Edits to a minibinder against a PepSY-like domain protein

Glutamate dominates this site on a PepSY-like domain-containing protein from a Saprospiraceae bacterium. It recurs across the strands and loops, beside a short hydrophobic stretch. The starting binder was a helical protein of 86 residues.

Target sequence: MNRSKSLLPFLILLLFLGVSCDDEGPFVDLPVSIQSYLDANYPDAEMEESELDTLCTGMAVYEVELEVNDDEELELTFDTDGNLLFTETEISAGSLPTAVTNTVETAHPGQAIEEADRLDFPDGSVQYEVELGGSNPVELLVSADGEVICEEAGDTDDEE

Starting binder sequence: KFVRQLRRQLDFFERMLAHPKSRAQLRAVVAVFLGKYERYRRKLVARRAAYAGNGGLADRVREVDELLRQIDAVHRQALAAERALQ

Modelled complex:
């Protein structure tokens, strides 16, 4: 009886070889349903990171970052039941819709955009995540029409 | 998001190279890091250039420069470990 070899990313294979420490590093244990989804839909992708997080709406989620090709990355967000909520890709700030950039500038005048991401939902809708840098970093989730869905404090190096 | 995620990854490799629990673990960590080094460094250089074009992101430039020093140090550690495992 031949078992199909897993096409799991090399870093996940490293965890199976007993590479672990008190700090799990850039990975968390994923539910089997999420592992199965990744194996079925991204059999050749390499996992770069997985994390348990909370959306600004308060929902607990798993976030999985894959390298799909050389220099092409995809982030997938799942609920804790293993359902895909959306995928996310980084875009240039110049690719943001004017409605989104107007909203961000109005809410945070003159604050630099350090990262912009496009969120693609299964129903075909799109949202944008905009990260603002500087001394008071913030992260905004904005609809394609420029409506702020939520806002939270951005990443700081000092608290980690 | 970029700086936090890459710092977590580099901190992980640095700790594993400094305090391996077994020879097999060290060999695996070295192989994984060396396979990722060129891509990770390319991403850091590109992101530094993007941040340097905006004066409001000077703190991020400094953080990326710290990560560039860190990744090069981890790279030297990984190469030394690779030679020792031969």
């Amino acid at each position: 009886m031949n078992r199909s070899k897993s096409l799991l990313p090399f870093l996940i294979l490293l965890l199976f070889l007993g590479v672990s420490c008190d700090d799990e590093g850039p990975f968390v244990d994923l539910p089997v349903s999420i592992q199965s989804y990744l194996d079925a839909n991204y059999p050749d992708a390499e996992m770069e990171e997985s994390e348990l997080d909370t959306l600004c709406t308060g929902m607990a989620v798993y976030e999985v970052e894959l390298e799909v090709n050389d220099d092409e990355e995809l982030e997938l967000t799942f609920d804790t039941d293993g359902n895909l909520l959306f995928t996310e890709t980084e875009i240039s700030a110049g690719s943001l819709p004017t409605a989104v950039t107007n909203t961000v500038e109005t809410a945070h005048p003159g604050q630099a955009i350090e990262e912009a991401d496009r969120l693609d939902f299964p129903d075909g809708s799109v949202q944008y995540e905009v990260e603002l840098g500087g001394s008071n970093p913030v992260e905004l989730l904005v609809s394609a029409d420029g409506e702020v869905i939520c806002e939270e404090a951005g990443d700081t190096d000092d608290e980690e | 998001k970029f700086v936090r995620q890459l710092r977590r990854q580099l901190d992980f490799f640095e700790r594993m190279l400094a305090h391996p629990k077994s020879r097999a673990q060290l060999r695996a960590v070295v192989a994984v890091f060396l396979g990722k080094y060129e891509r990770y460094r390319r991403k850091l250089v590109a992101r530094r250039a993007a941040y340097a074009g905006n004066g409001g992101l000077a703190d991020r430039v400094r953080e990326v420069d710290e990560l560039l020093r860190q990744i090069d140090a981890v790279h030297r550690q990984a190469l030394a470990a690779e030679r020792a495992l031969q």

All structures and binding changes came from computational prediction, and none was measured. Each step edited the binder and was compared with the best design so far, initially the starting sequence.

Step 1. The edits p.Arg7Tyr and p.Arg8Asn, in the first helix, were computed to be strongly unfavorable. Arg7 had made no lasting contact, whereas Arg8 had formed salt bridges with target Glu49 and Glu51 and a hydrogen bond to the Gly25 backbone. The variant could not be placed reliably. Losing Arg8's charge and reach was the likelier cause, although neither edit was tested alone.

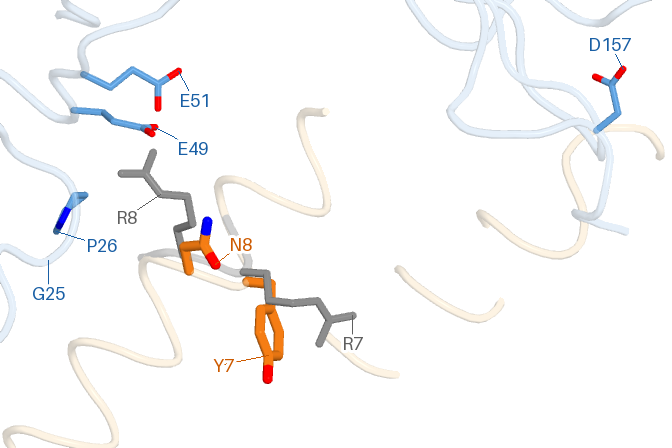
The edits p.Arg7Tyr and p.Arg8Asn near target Gly25, Glu49 and Glu51, with old side chains gray, new ones orange and target residues blue. These views use one predicted model apiece and draw its polar contacts as dashes; the text follows the consensus of the predictions, so the two can differ.

Step 2. Combining p.Phe12Leu in the first helix with p.Glu63Asp in the third was computed to be unfavorable. Phe12 had rested against target Gly25 and Pro26, while leucine met Phe16 and Pro26. Position 63 made no persistent contact in either form. Since hydrophobic packing continued, the contacts offered no clear explanation.

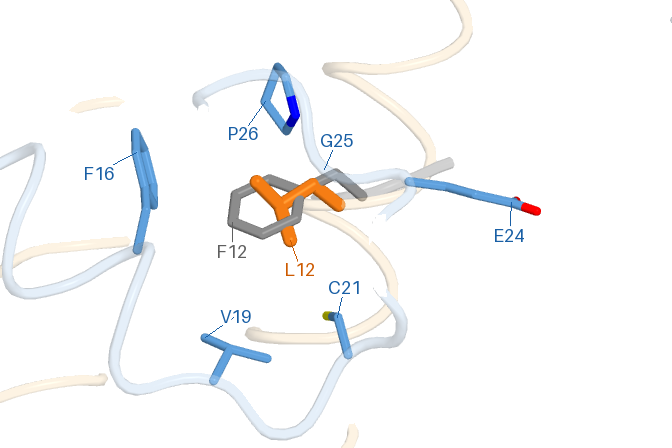
The edit p.Phe12Leu near target Phe16, Gly25 and Pro26.

Step 3. The pair p.Lys1Arg and p.Leu57Val proved highly unfavorable in the computation, leaving the binder's placement uncertain. The N-terminal Lys1 had bridged target Glu75, Glu88 and Glu129, and the loop residue Leu57 had lain against Ala112, Glu114 and Gly133. Arginine's broader tip might have fitted the acidic cluster poorly, or valine might have been too short.

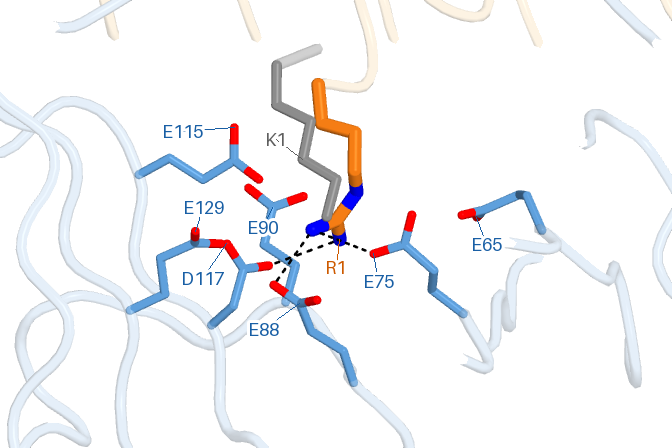
The edit p.Lys1Arg among target Glu75, Glu88 and Glu129.

Step 4. On its own, p.Gln9Ser was computed to be neutral. In the first helix, Gln9 had contacted target Pro26 and hydrogen-bonded to the Glu48 backbone. The shorter serine only grazed this area, suggesting that glutamine had contributed little, or that a new hydrogen bond from binder Gln5 to target Glu75 compensated.

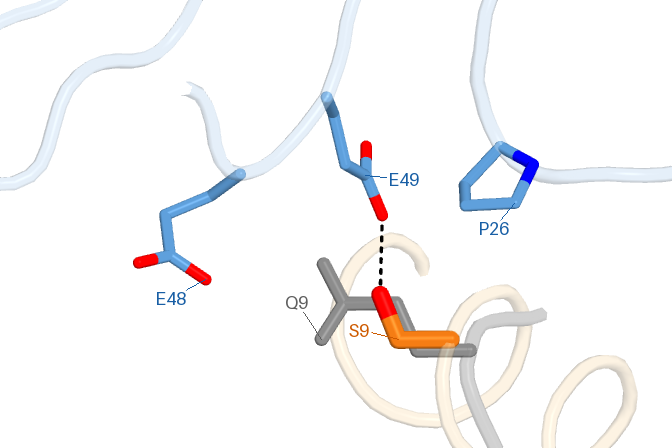
The edit p.Gln9Ser near target Pro26, Glu48 and Glu49.

Step 5. Little computed change followed p.Arg39Lys and p.Arg60Met. Lysine, in the second helix, kept salt bridges to target Glu48 and Glu67 but lost Glu73. Methionine, in the third, still touched Glu114 but gave up the salt bridge to it and a hydrogen bond to the Asp155 backbone. Neither arginine appeared indispensable.

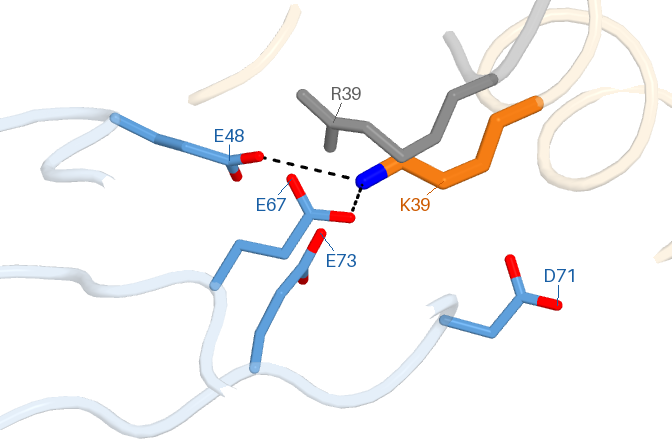
The edit p.Arg39Lys near target Glu48, Glu67 and Glu73.

Step 6. Together, p.Phe12Gly and p.Met16Trp left predicted binding about the same. Phe12's packing on target Gly25 and Pro26 disappeared, as did Met16's on Val19, and neither replacement made a stable contact. This part of the first helix apparently did not anchor the complex.

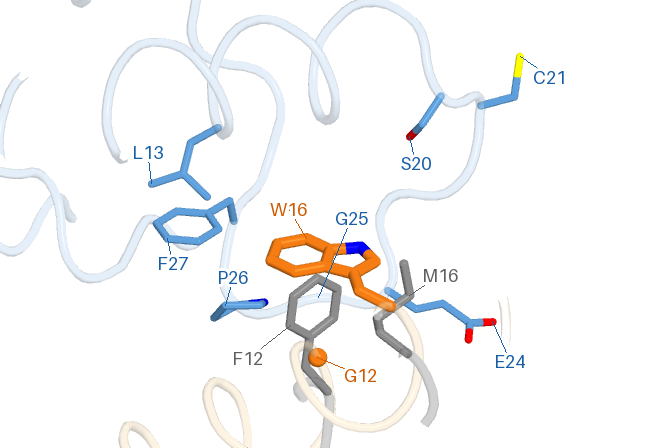
The edits p.Phe12Gly and p.Met16Trp near target Gly25, Pro26 and Phe27.

Step 7. The combination of p.Phe12Gln and p.Lys21Phe was computed to be unfavorable, and no dependable binding arrangement emerged. A polar amide replaced the ring beside target Pro26, and an aromatic residue replaced a loop lysine that had only brushed Ser20. Because glycine had been tolerated at position 12, lost ring contacts alone seemed an insufficient explanation.

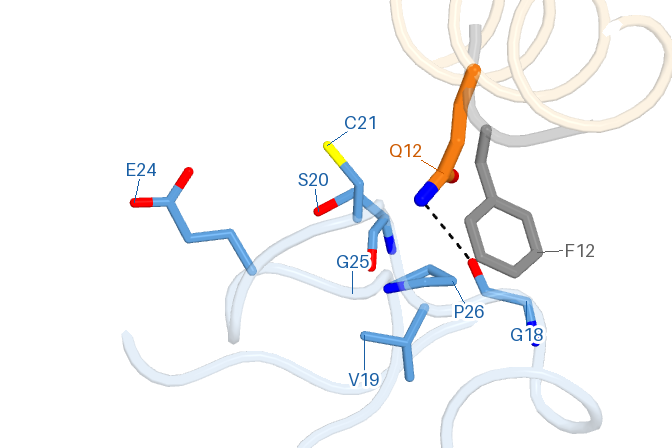
The edit p.Phe12Gln near target Val19, Gly25 and Pro26.

Step 8. The single edit p.Arg15Phe was computed to be favorable and was carried forward. Arg15, in the first helix, had scarcely reached target Gly25, whereas phenylalanine settled against Cys21. This nonpolar contact may have helped, as may a new backbone hydrogen bond between binder Phe2 and target Glu115.

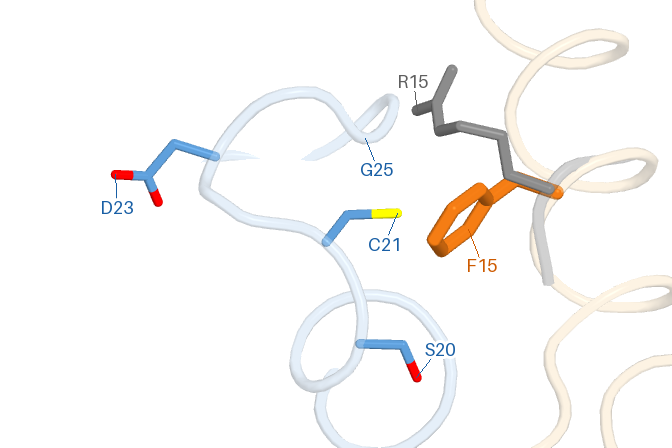
The edit p.Arg15Phe near target Cys21, Asp23 and Gly25.

Step 9. With p.Phe12Trp, the computed effect was negligible. Both rings lay against target Pro26, so the larger one gained no partner. Elsewhere, binder Tyr40 lost its hydrogen bond to target Glu48. Phenylalanine was retained.

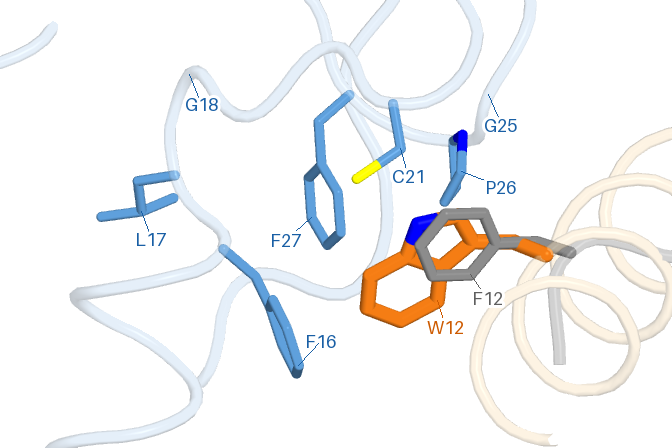
The edit p.Phe12Trp near target Gly25, Pro26 and Phe27.

Step 10. A large unfavorable change was computed for p.Gln5Met with p.Leu57Val. Methionine, in the first helix, touched target Glu48 and Glu49 but could not keep glutamine's hydrogen bond to Glu75. Valine reached Glu114 but no longer Ala112 or Gly133, and the binder shifted. The same valine had featured in the large loss at step 3, implicating the shorter side chain without isolating it.

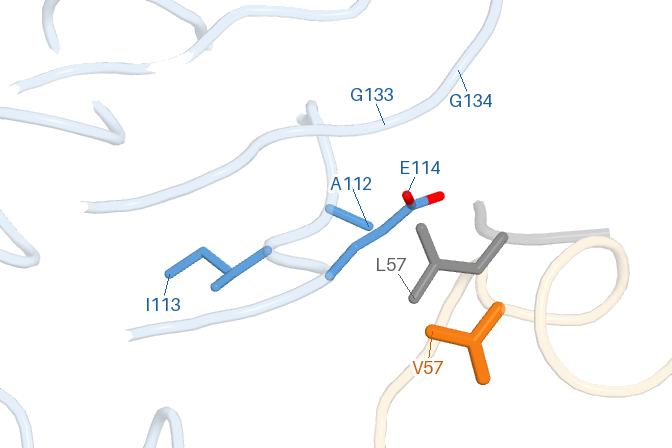
The edit p.Leu57Val near target Ala112, Glu114 and Gly133.

Step 11. Introducing p.Gly35Arg was computed to be favorable, giving a new best design so far. Glycine had offered the target nothing from this second-helix position, while arginine formed a salt bridge with Glu46. The binder also repositioned, and its Lys36 gained a bridge to target Glu67. The added charge probably helped, and replacing glycine may also have steadied the helix.

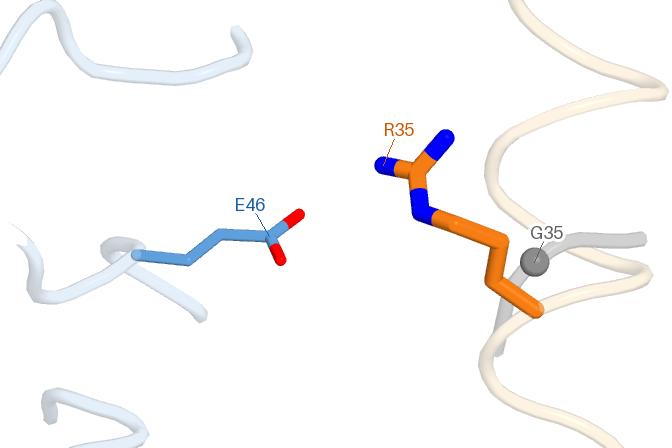
The edit p.Gly35Arg beside target Glu46.

Step 12. The edits p.Phe2Val and p.Arg39Gln were computed to be sharply unfavorable. Near the N-terminus, valine preserved the backbone hydrogen bond to target Glu115. Gln39, however, replaced salt bridges to Glu48, Glu67 and Glu73 with a hydrogen bond to Glu67. Given the tolerance of lysine in step 5, positive charge seemed important here, though a contribution from valine could not be excluded.

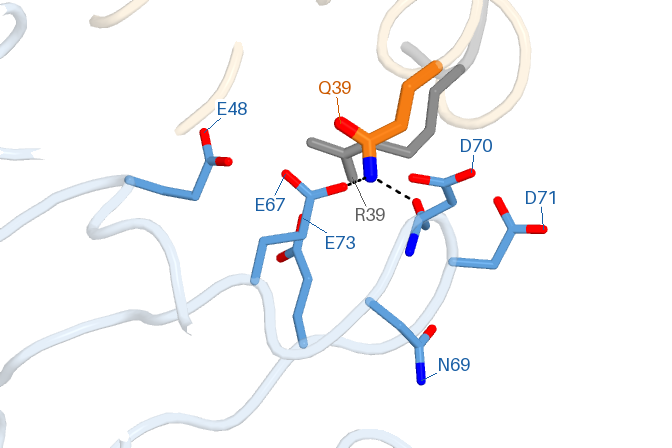
The edit p.Arg39Gln near target Glu48, Glu67 and Glu73.

Step 13. Pairing p.Gln9Arg with p.Phe15Arg gave a favorable computed change, and both were kept. Arg9 exchanged contact with target Pro26 for salt bridges to Glu48, Glu49 and Glu73. Phe15 had by then lost steady contact, and the restored arginine paired with Asp23, which it had not done originally. Both additions suited the acidic surface, but their contributions could not be separated.

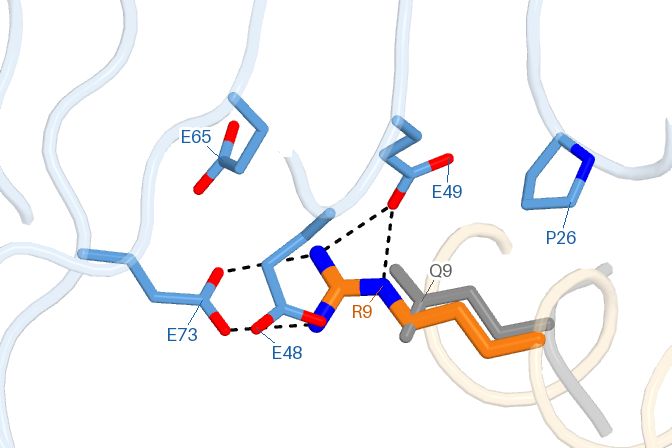
The edit p.Gln9Arg near target Glu48, Glu49 and Glu73.

Step 14. The computation was essentially indifferent to p.Tyr51Arg, and tyrosine stayed. Arginine kept this second-helix position's packing against target Glu114 and added a salt bridge. An extra ion pair was thus no guarantee of predicted gain, perhaps because binder Arg60 already engaged that glutamate.

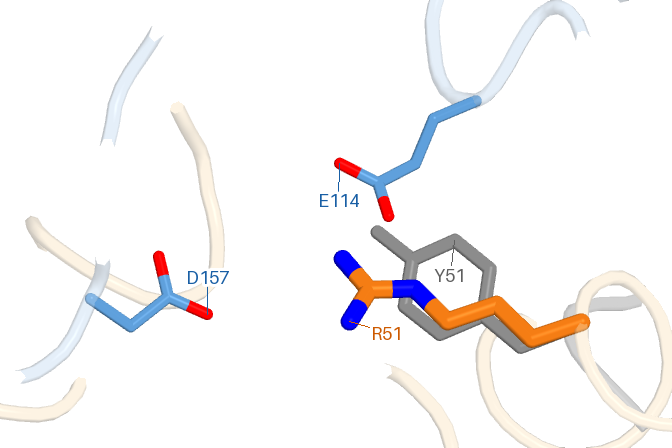
The edit p.Tyr51Arg near target Glu114 and Asp157.

Step 15. Jointly, p.His19Gln and p.Arg60Ala were computed to be favorable and were adopted. The loop histidine had made no regular contact, and glutamine only skimmed target Asp23. Alanine surrendered Arg60's salt bridge to Glu114 and hydrogen bond to the Asp155 backbone. These changes did not explain the gain, although new packing by binder Phe12 and Met16 on target Val19 and Gly18, respectively, may have contributed.

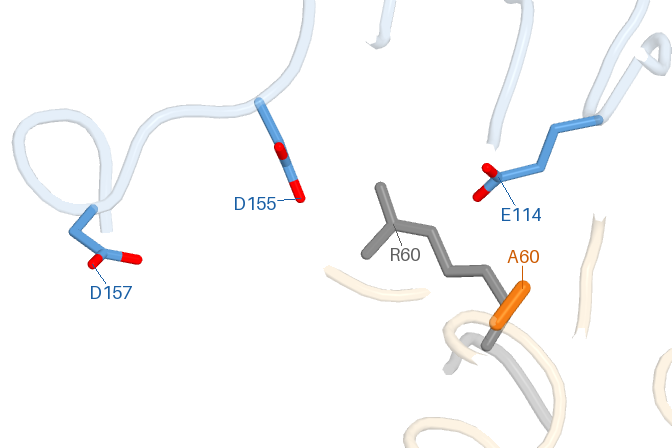
The edit p.Arg60Ala near target Glu114 and Asp155.

Step 16. For p.Phe12Met with p.Arg42Gln, the computed result was unfavorable. Methionine touched target Pro26 and Phe27, where phenylalanine had covered Val19, Gly25 and Pro26. In the second helix, Gln42 lost the salt bridge to target Asp71, and binder Arg15 also parted from Asp23. Either edit could have been responsible.

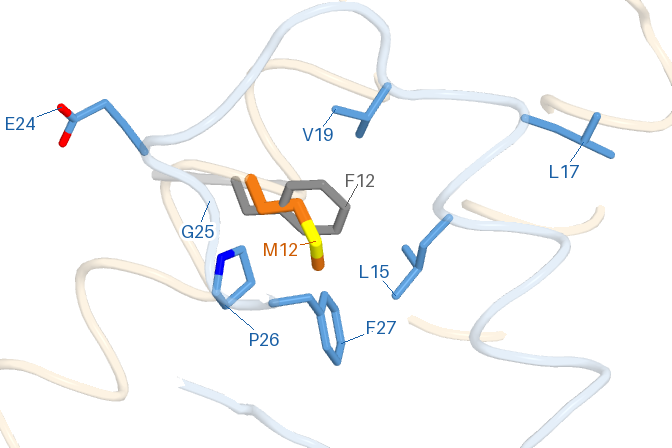
The edit p.Phe12Met near target Val19, Gly25, Pro26 and Phe27.

The best design overall came from step 15. It carried p.Gln9Arg, p.His19Gln, p.Gly35Arg and p.Arg60Ala, with position 15 returned to arginine. Its interface was modelled with confidence, and its predicted binding was far better than at the start.

Final binder sequence: KFVRQLRRRLDFFERMLAQPKSRAQLRAVVAVFLRKYERYRRKLVARRAAYAGNGGLADAVREVDELLRQIDAVHRQALAAERALQ

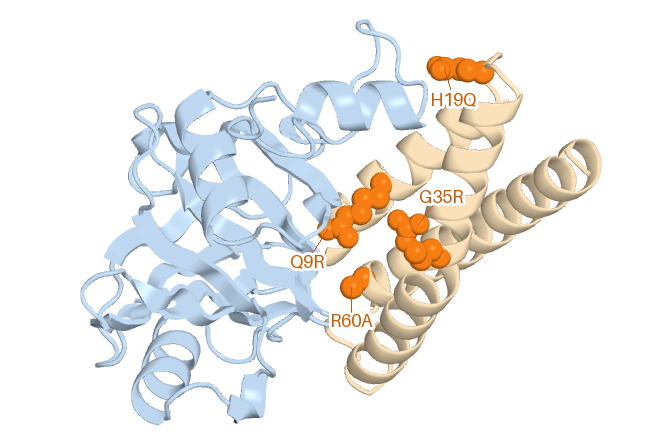
The final complex, with the target pale blue, the binder pale orange and side chains that differed from the start shown as orange spheres.

Overall, the predictions favored long, positively charged side chains facing the target's acidic strands. Binder Arg8, Arg9, Arg35, Lys36 and Arg39 covered target Glu46, Glu48, Glu49, Glu51, Glu67 and Glu73, while Lys1 engaged Glu75, Glu88 and Glu129. Of these, only Arg35 was shown to help through a single edit. Leucine was the safer choice at binder position 57, against target Ala112 and Glu114, whereas charge at positions 51 and 60 appeared optional. Binder Phe12 and Met16 supplied nonpolar contact around target Val19 and Pro26, with no evident benefit from greater bulk. On the evidence of paired edits, the predictions argued against neutralizing positions 8, 39 or 42, shortening Leu57, or casually replacing Lys1 or Gln5.